Substitutions in a minibinder against an archaeal DUF6782 protein

The target is a DUF6782 domain-containing protein from Archaea.

Target sequence: MNSKERLKLSWKITNHINKKFCKNRLIIDKILFFNSIRKSKGCGVVHGFYDSNSKMIGIKNDISLIEQIETLCHELTHAYQHQIEKNNKLVHNKVGNKIFSKFMKSTEDILKISLSR

Starting binder sequence: MTKKEFIEKIEEIIELIAVDENGNPIPLVIAKLKGEDGQIKYLLVAPTPLEDEEEIYKALYESYKKNPSLVDVYY

The two are predicted to dock like this:
Amino acid sequence: MNSKERLKLSWKITNHINKKFCKNRLIIDKILFFNSIRKSKGCGVVHGFYDSNSKMIGIKNDISLIEQIETLCHELTHAYQHQIEKNNKLVHNKVGNKIFSKFMKSTEDILKISLSR
Amino acid sequence: MTKKEFIEKIEEIIELIAVDENGNPIPLVIAKLKGEDGQIKYLLVAPTPLEDEEEIYKALYESYKKNPSLVDVYY
């Protein structure tokens, strides 16, 4: 699957999540794919990011499609917590884990695939 | 807070090249900061000239002063 196809898929997932869980109130202005420039010293490889001011999600190019989908759902969970729940903290907690699981399950359903647990 | 004090708070600089829908490269930087309460905070600036360290710090400092963004970084 080439980069243009992965971008279209990412928007398909995002628009589905927005419609199903967000009443189309979620605002994502850009979904971008990125490569790291050799800057890593004992830190993990960045798979993705979400920026609330620019409403931008970044997803790393050189990971598997499944990992890219998991990354997208992770960042959409944070966008949901910030924009829909009006929570100014981006935390990984039990509430966030439930939201993430719902987004992953719904994504599996629309893609008719099984994603990693 | 002065620029020097801000730079001292930076624990890590993450440099990325993103690509927009037209294939144009967008250089961007994420800075990892430790706040006074011990919480990790991230700043993101884009576009930024990755070869110019002084311009990177200037952009990060201006972003810090303007509007604190909520930035998540997923590893």
């Amino acid at each position: 699957m080439n980069s243009k196809e992965r971008l279209k898929l990412s928007w398909k997932i995002t628009n589905h999540i927005n419609k199903k869980f967000c009443k189309n109130r979620l605002i994502i202005d850009k979904i971008l794919f990125f490569n790291s420039i050799r800057k890593s010293k004992g830190c993990g490889v960045v798979h993705g990011f979400y920026d609330s001011n620019s409403k931008m999600i970044g997803i790393k190019n050189d990971i598997s499609l499944i990992e890219q989908i998991e990354t997208l759902c992770h960042e959409l969970t944070h966008a949901y917590q910030h924009q829909i729940e009006k929570n100014n903290k981006l935390v990984h907690n039990k509430v966030g884990n439930k939201i993430f699981s719902k987004f992953m399950k719904s994504t599996e359903d629309i893609l008719k695939i099984s994603l990693s647990r | 807070m002065t620029k020097k004090e801000f730079i001292e708070k930076i624990e890590e600089i993450i440099e990325l090249i993103a690509v927009d829908e037209n294939g144009n490269p967008i250089p961007l930087v994420i800075a990892k900061l430790k706040g006074e309460d011990g919480q990790i905070k991230y700043l993101l600036v884009a576009p930024t000239p990755l070869e110019d360290e002084e311009e990177i710090y200037k952009a990060l400092y201006e972003s810090y002063k303007k509007n604190p963004s909520l930035v998540d970084v997923y590893y």

All structures and changes in binding described here are computed predictions, not laboratory measurements.

1. What happens when the binder takes P to M at position 47 and Y to R at position 75? The predicted effect is neutral, so the starting design remains the parent, the best design so far. Position 47 makes no lasting target contact either way. Y75 lies against the target's G44 and V46, whereas R75 hydrogen-bonds to the backbone of target V45. That bond, with new contacts from binder I13 to target S40 and K41, may offset the lost ring.

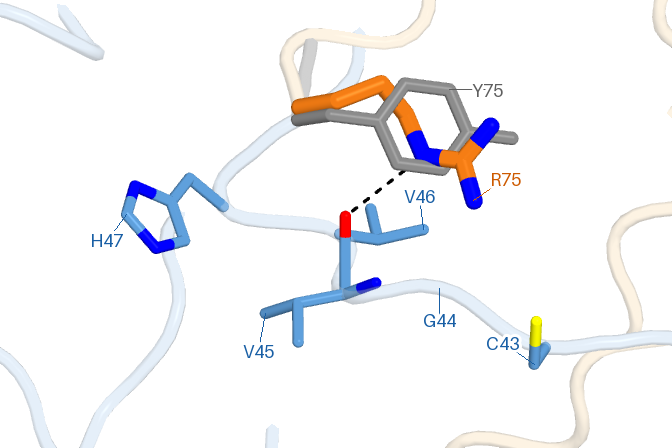
Y to R at position 75 beside target C43 through H47, with the old side chain gray, the new one orange and target residues blue. Throughout, dashed lines are the polar contacts of just the one model drawn; the text counts only contacts that most of the models share.

2. How does the binder fare with N to S at position 67 and Y to M at position 74? The predicted effect is negative. Loop residue 67 only grazes target N53 in either form. In the binder's fourth strand, M74 keeps the backbone hydrogen bonds to target H47 and G48 and still meets T71 and H74, but no longer packs against G48. A flexible chain may cover this surface less well than a flat ring.

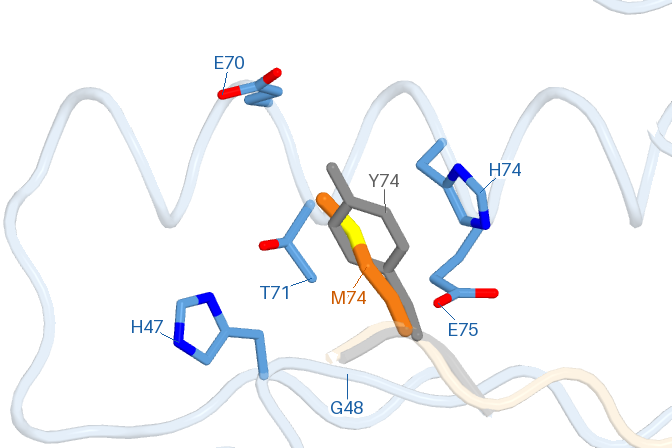
Y to M at position 74, with target H47, G48, T71 and H74.

3. What comes of E to L at position 15 and L to S at position 28? The pair has a strongly negative predicted effect. In the first strand, L15 retains the backbone bond to target I37, although neighboring L16 loses target S36. In the second, small, polar S28 gives up leucine's contact with target F49. Losing that hydrophobic packing is a plausible cause, but neither substitution is tested alone.

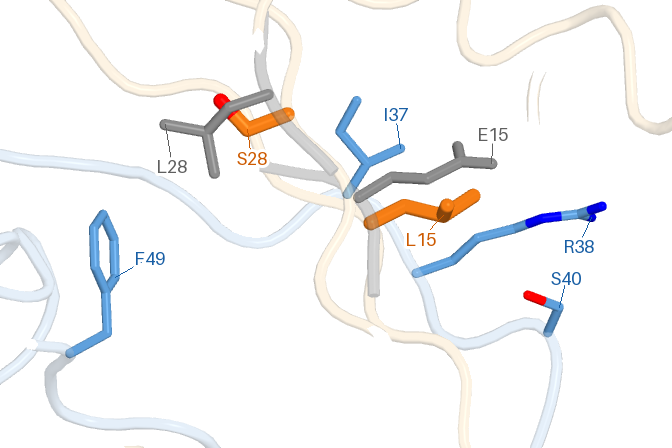
E to L at position 15 and L to S at position 28, with target I37, R38, S40 and F49.

4. What do I to A at position 13 and V to L at position 19 do in the first strand? Their predicted effect is negative. A13 forms new backbone hydrogen bonds with target S40 and K41, L19 keeps the bond to target F33, and binder A18 gains target F34. These added contacts do not explain the decline.

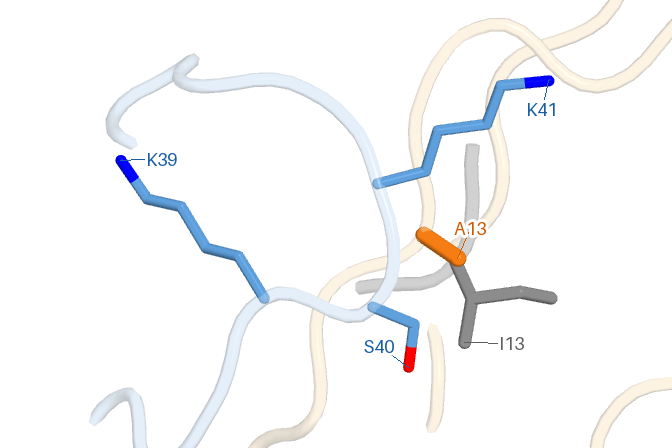
I to A at position 13, with target K39, S40 and K41.

5. What follows from E to S at position 12 and L to V at position 70? The predicted effect is positive, and both substitutions enter the parent. Loop residue V70 preserves leucine's hydrogen bonds to target S52 and its packing against H82, N88 and L90. E12 rests on target C43, while S12 only brushes S40 and C43. Nearby, binder I13 and E15 gain backbone bonds to target S40 and R38, respectively. The smaller serine may let the strands pair further, though valine could also contribute.

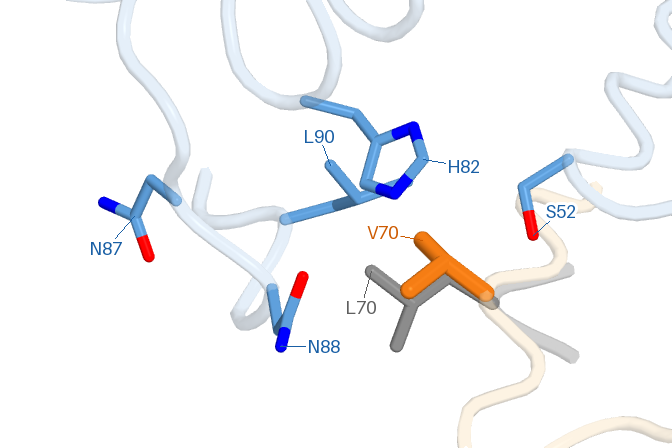
L to V at position 70, with target S52, H82, N88 and L90.

6. How about E to K at position 21 with Y to I at position 74? Here the predicted effect is strongly negative. Loop residue 21 stays in marginal contact with target L7. I74 loses tyrosine's backbone bonds and packing, merely skimming target V45 and V46, and binder V70, D72 and Y75 lose contacts too. Isoleucine, branched close to the backbone, may unseat this whole end of the binder.

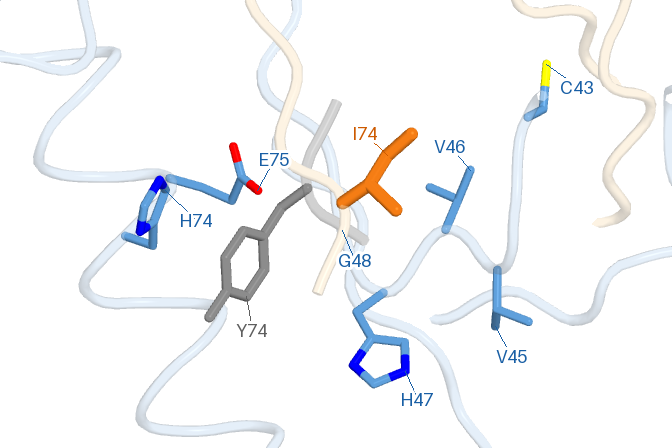
Y to I at position 74, with target V45 through G48, H74 and E75.

7. What if the first strand takes E to K at position 15 and L to H at position 16? The predicted effect is strongly negative, and the variant cannot be placed reliably on the target. In the parent, E15 forms a salt bridge with target R38, and L16 nestles against target F34, S36 and F49. Lysine might repel the arginine, and polar histidine might suit the aromatic patch poorly.

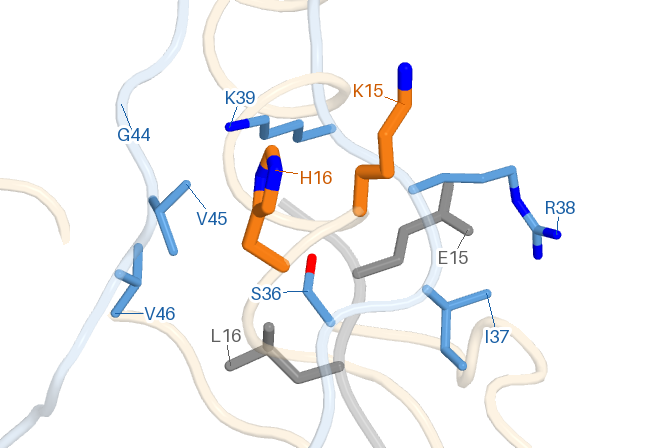
E to K at position 15 and L to H at position 16, overlaid on the parent's pose, with target S36 through K39 and G44 through V46.

8. Where do S to E at position 12 and K to E at position 66 lead? They lead to a negative predicted effect. Helix residue 66 has no stable target contact before or after. With glutamate back at 12, binder I13 loses its hydrogen bonds to target S40, and binder E15 its salt bridge to target R38. This echoes trial 5 and suggests that serine helps seat the strand.

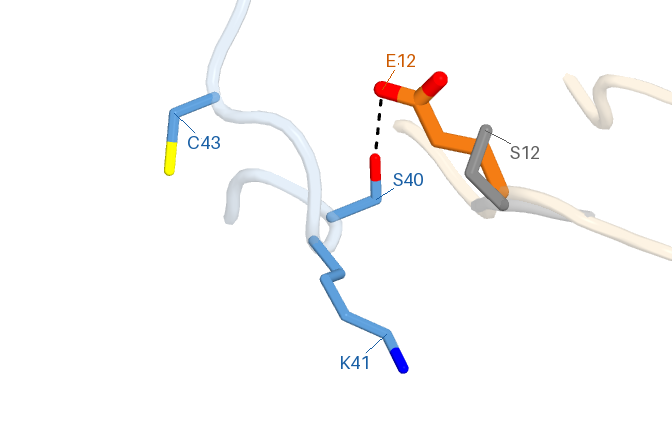
S to E at position 12, with target S40, K41 and C43.

9. What is the result of I to L at position 17 and P to K at position 68? The predicted effect is positive, and this variant becomes the parent. Like isoleucine, L17 bonds to the backbone of target N35 and leans on I37. Loop residue K68 only brushes target S52 and N53, while binder I26 gains packing against target L32. A reshaped side chain at 17 or a loop freed from proline might improve the fit, but their roles cannot be separated.

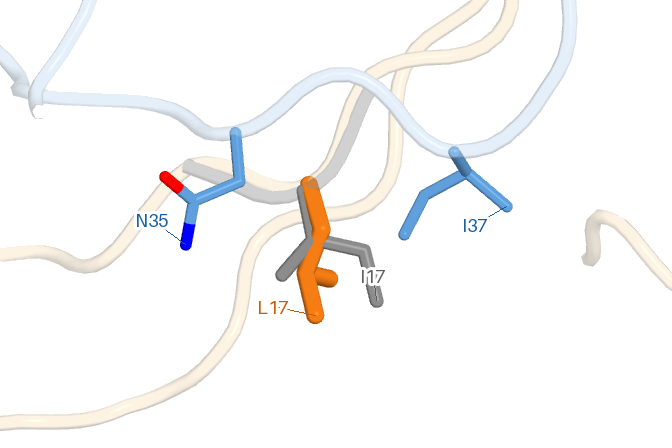
I to L at position 17, with target N35 and I37.

10. How do K to Q at position 41 and Y to Q at position 75 compare with the parent? Their predicted effect is negative. Residue 41, in the third strand, stays out of the interface. Terminal Q75 hydrogen-bonds to the backbone of target G44 and touches V45 and V46. This may be a poor exchange for an aromatic ring lying over G44 and V46.

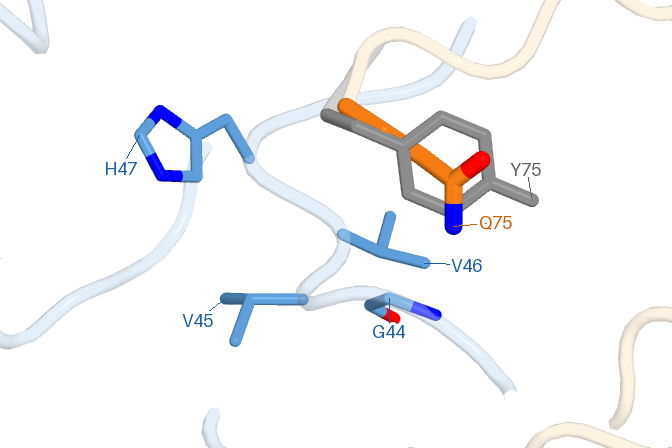
Y to Q at position 75, with target G44 through H47.

11. And if Y to Q at position 75 comes with L to F at position 50? The predicted effect is again negative. Q75 behaves as before, loop residue F50 makes fuller contact with target I37, and binder L28 reaches target M56. The shared glutamine is the likeliest cause of both declines, though it is never tried alone.

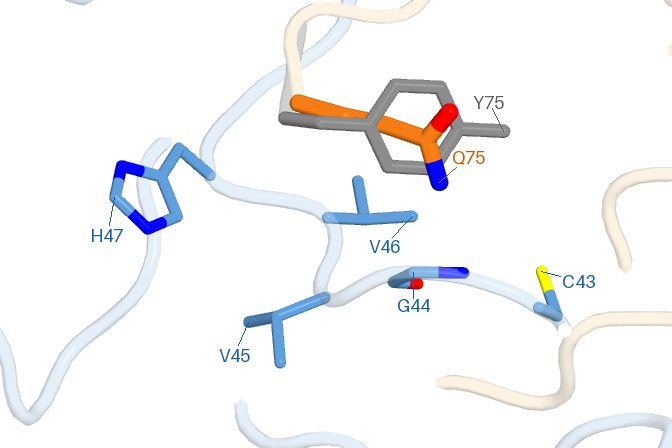
Y to Q at position 75, with target C43 through H47.

12. What happens in the binder's helices with K to Y at position 3 and S to Y at position 63? A negative effect is predicted. Position 3 does not engage the target in either form. Unlike serine, Y63 reaches target N53, packing and hydrogen-bonding there, and binder S69 also gains packing against N53. The contacts leave this outcome unexplained.

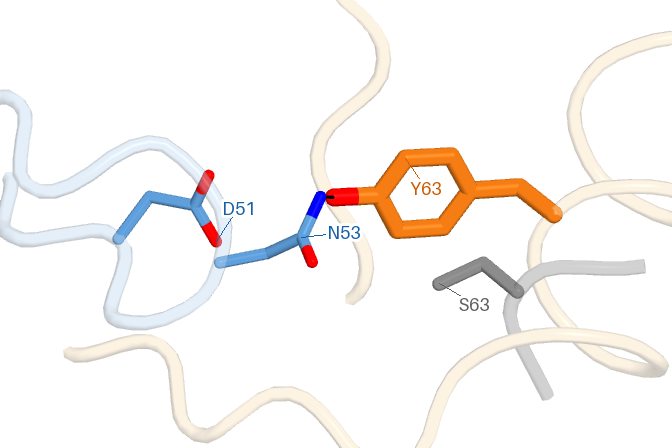
S to Y at position 63, with target D51 and N53.

13. What about I to D at position 13 with E to M at position 21? The predicted effect is strongly negative. D13 keeps the backbone-mediated bonds to target S40, and residue 21 still only grazes target L7, so the contacts offer no explanation. Aspartate generally favors strands less than isoleucine does, which may matter here.

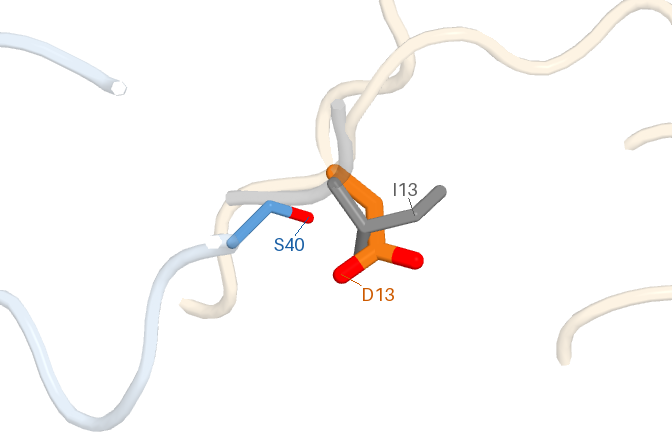
I to D at position 13, with target S40.

14. How does the parent respond to S to Q at position 12 and D to K at position 20? The predicted effect is large and negative. Q12 hydrogen-bonds to the backbone of target C43, but K20 loses a light touch on target L32 and the binder shifts. Binder I13 loses a bond to target S40, while binder I26 and L44 lose packing on target L32 and D51, respectively. Either the longer side chain or the charge reversal could displace the first strand.

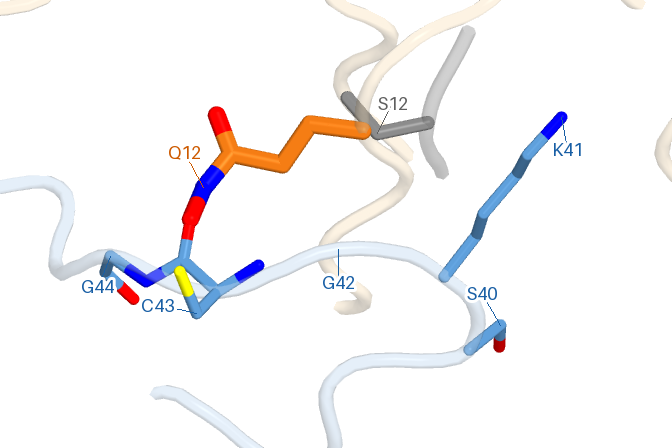
S to Q at position 12, with target S40 through G44.

15. What do E to Y at position 15 and Y to L at position 74 bring? Together they have a strongly negative predicted effect. Y15 keeps its backbone bonds and lies against target R38, but cannot form the salt bridge. L74 contacts target H47, T71 and H74, yet loses both bonding and packing with G48. The missing charge and the missing ring at 74 may both contribute.

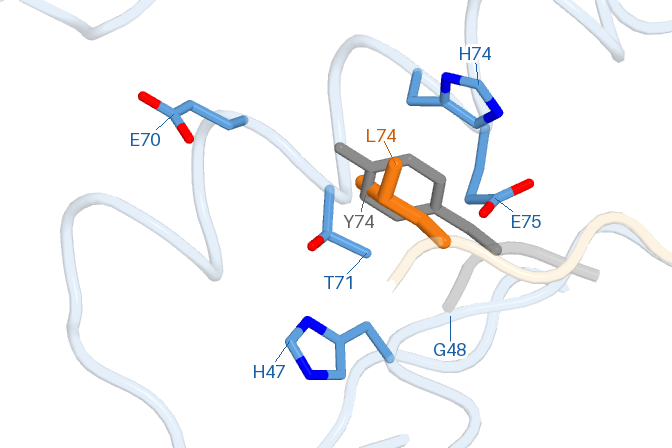
Y to L at position 74, with target H47, G48, T71 and H74.

16. How do L to I at position 16 and V to W at position 19 turn out? The predicted effect is negative. I16 holds target F34 and F49 but loses S36, and binder I14 loses target K39. W19 keeps the backbone bond to target F33 without adding packing. Leucine's shape may fit better at 16, or tryptophan may be awkward at 19.

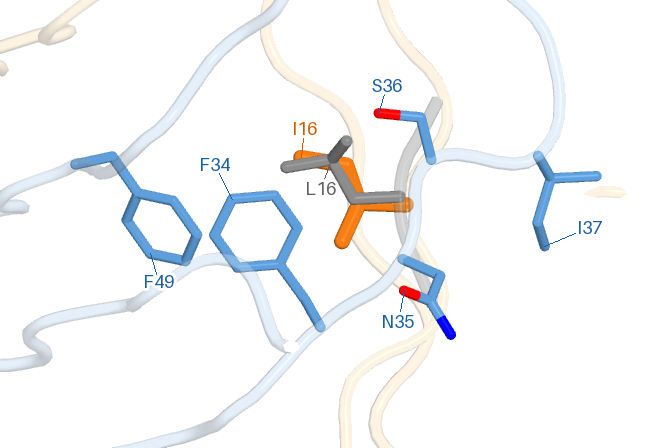
L to I at position 16, with target F34, S36 and F49.

The best design is the parent from trial 9, with a strongly positive predicted effect relative to the start. It carries E to S at position 12, I to L at position 17, P to K at position 68 and L to V at position 70.

Final binder sequence: MTKKEFIEKIESIIELLAVDENGNPIPLVIAKLKGEDGQIKYLLVAPTPLEDEEEIYKALYESYKKNKSVVDVYY

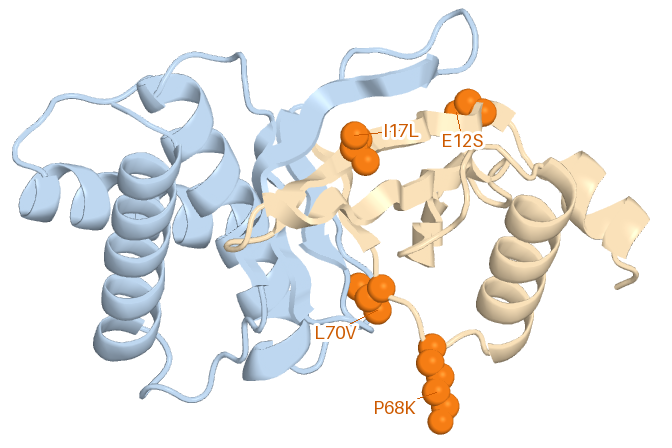
The final complex, with the target pale blue, the binder pale orange and side chains that differ from the start as orange spheres.

The predictions favor a binder that pairs backbones with the target in two places: binder residues 13 to 19 along target F33 to S40, and binder residues 70 to 74 along target H47 to S52. Hydrophobic binder residues L16, L28, I30 and L44 gather around target F49, and binder D72 hydrogen-bonds to target H74 and H78.

Because substitutions come in pairs, individual preferences are inferences. On the binder, the predictions favor a small serine at 12, strand-friendly isoleucine at 13, an acidic residue at 15 facing target R38, leucines at 16 and 17, a compact hydrophobic residue at 70 and tyrosine at 74. At 75, tyrosine or arginine appears preferable to glutamine. They disfavor polar replacements around target F49, nonaromatic replacements at 74 and loss of the charge at 15. Extra contacts at the rim are not enough by themselves to improve predicted binding.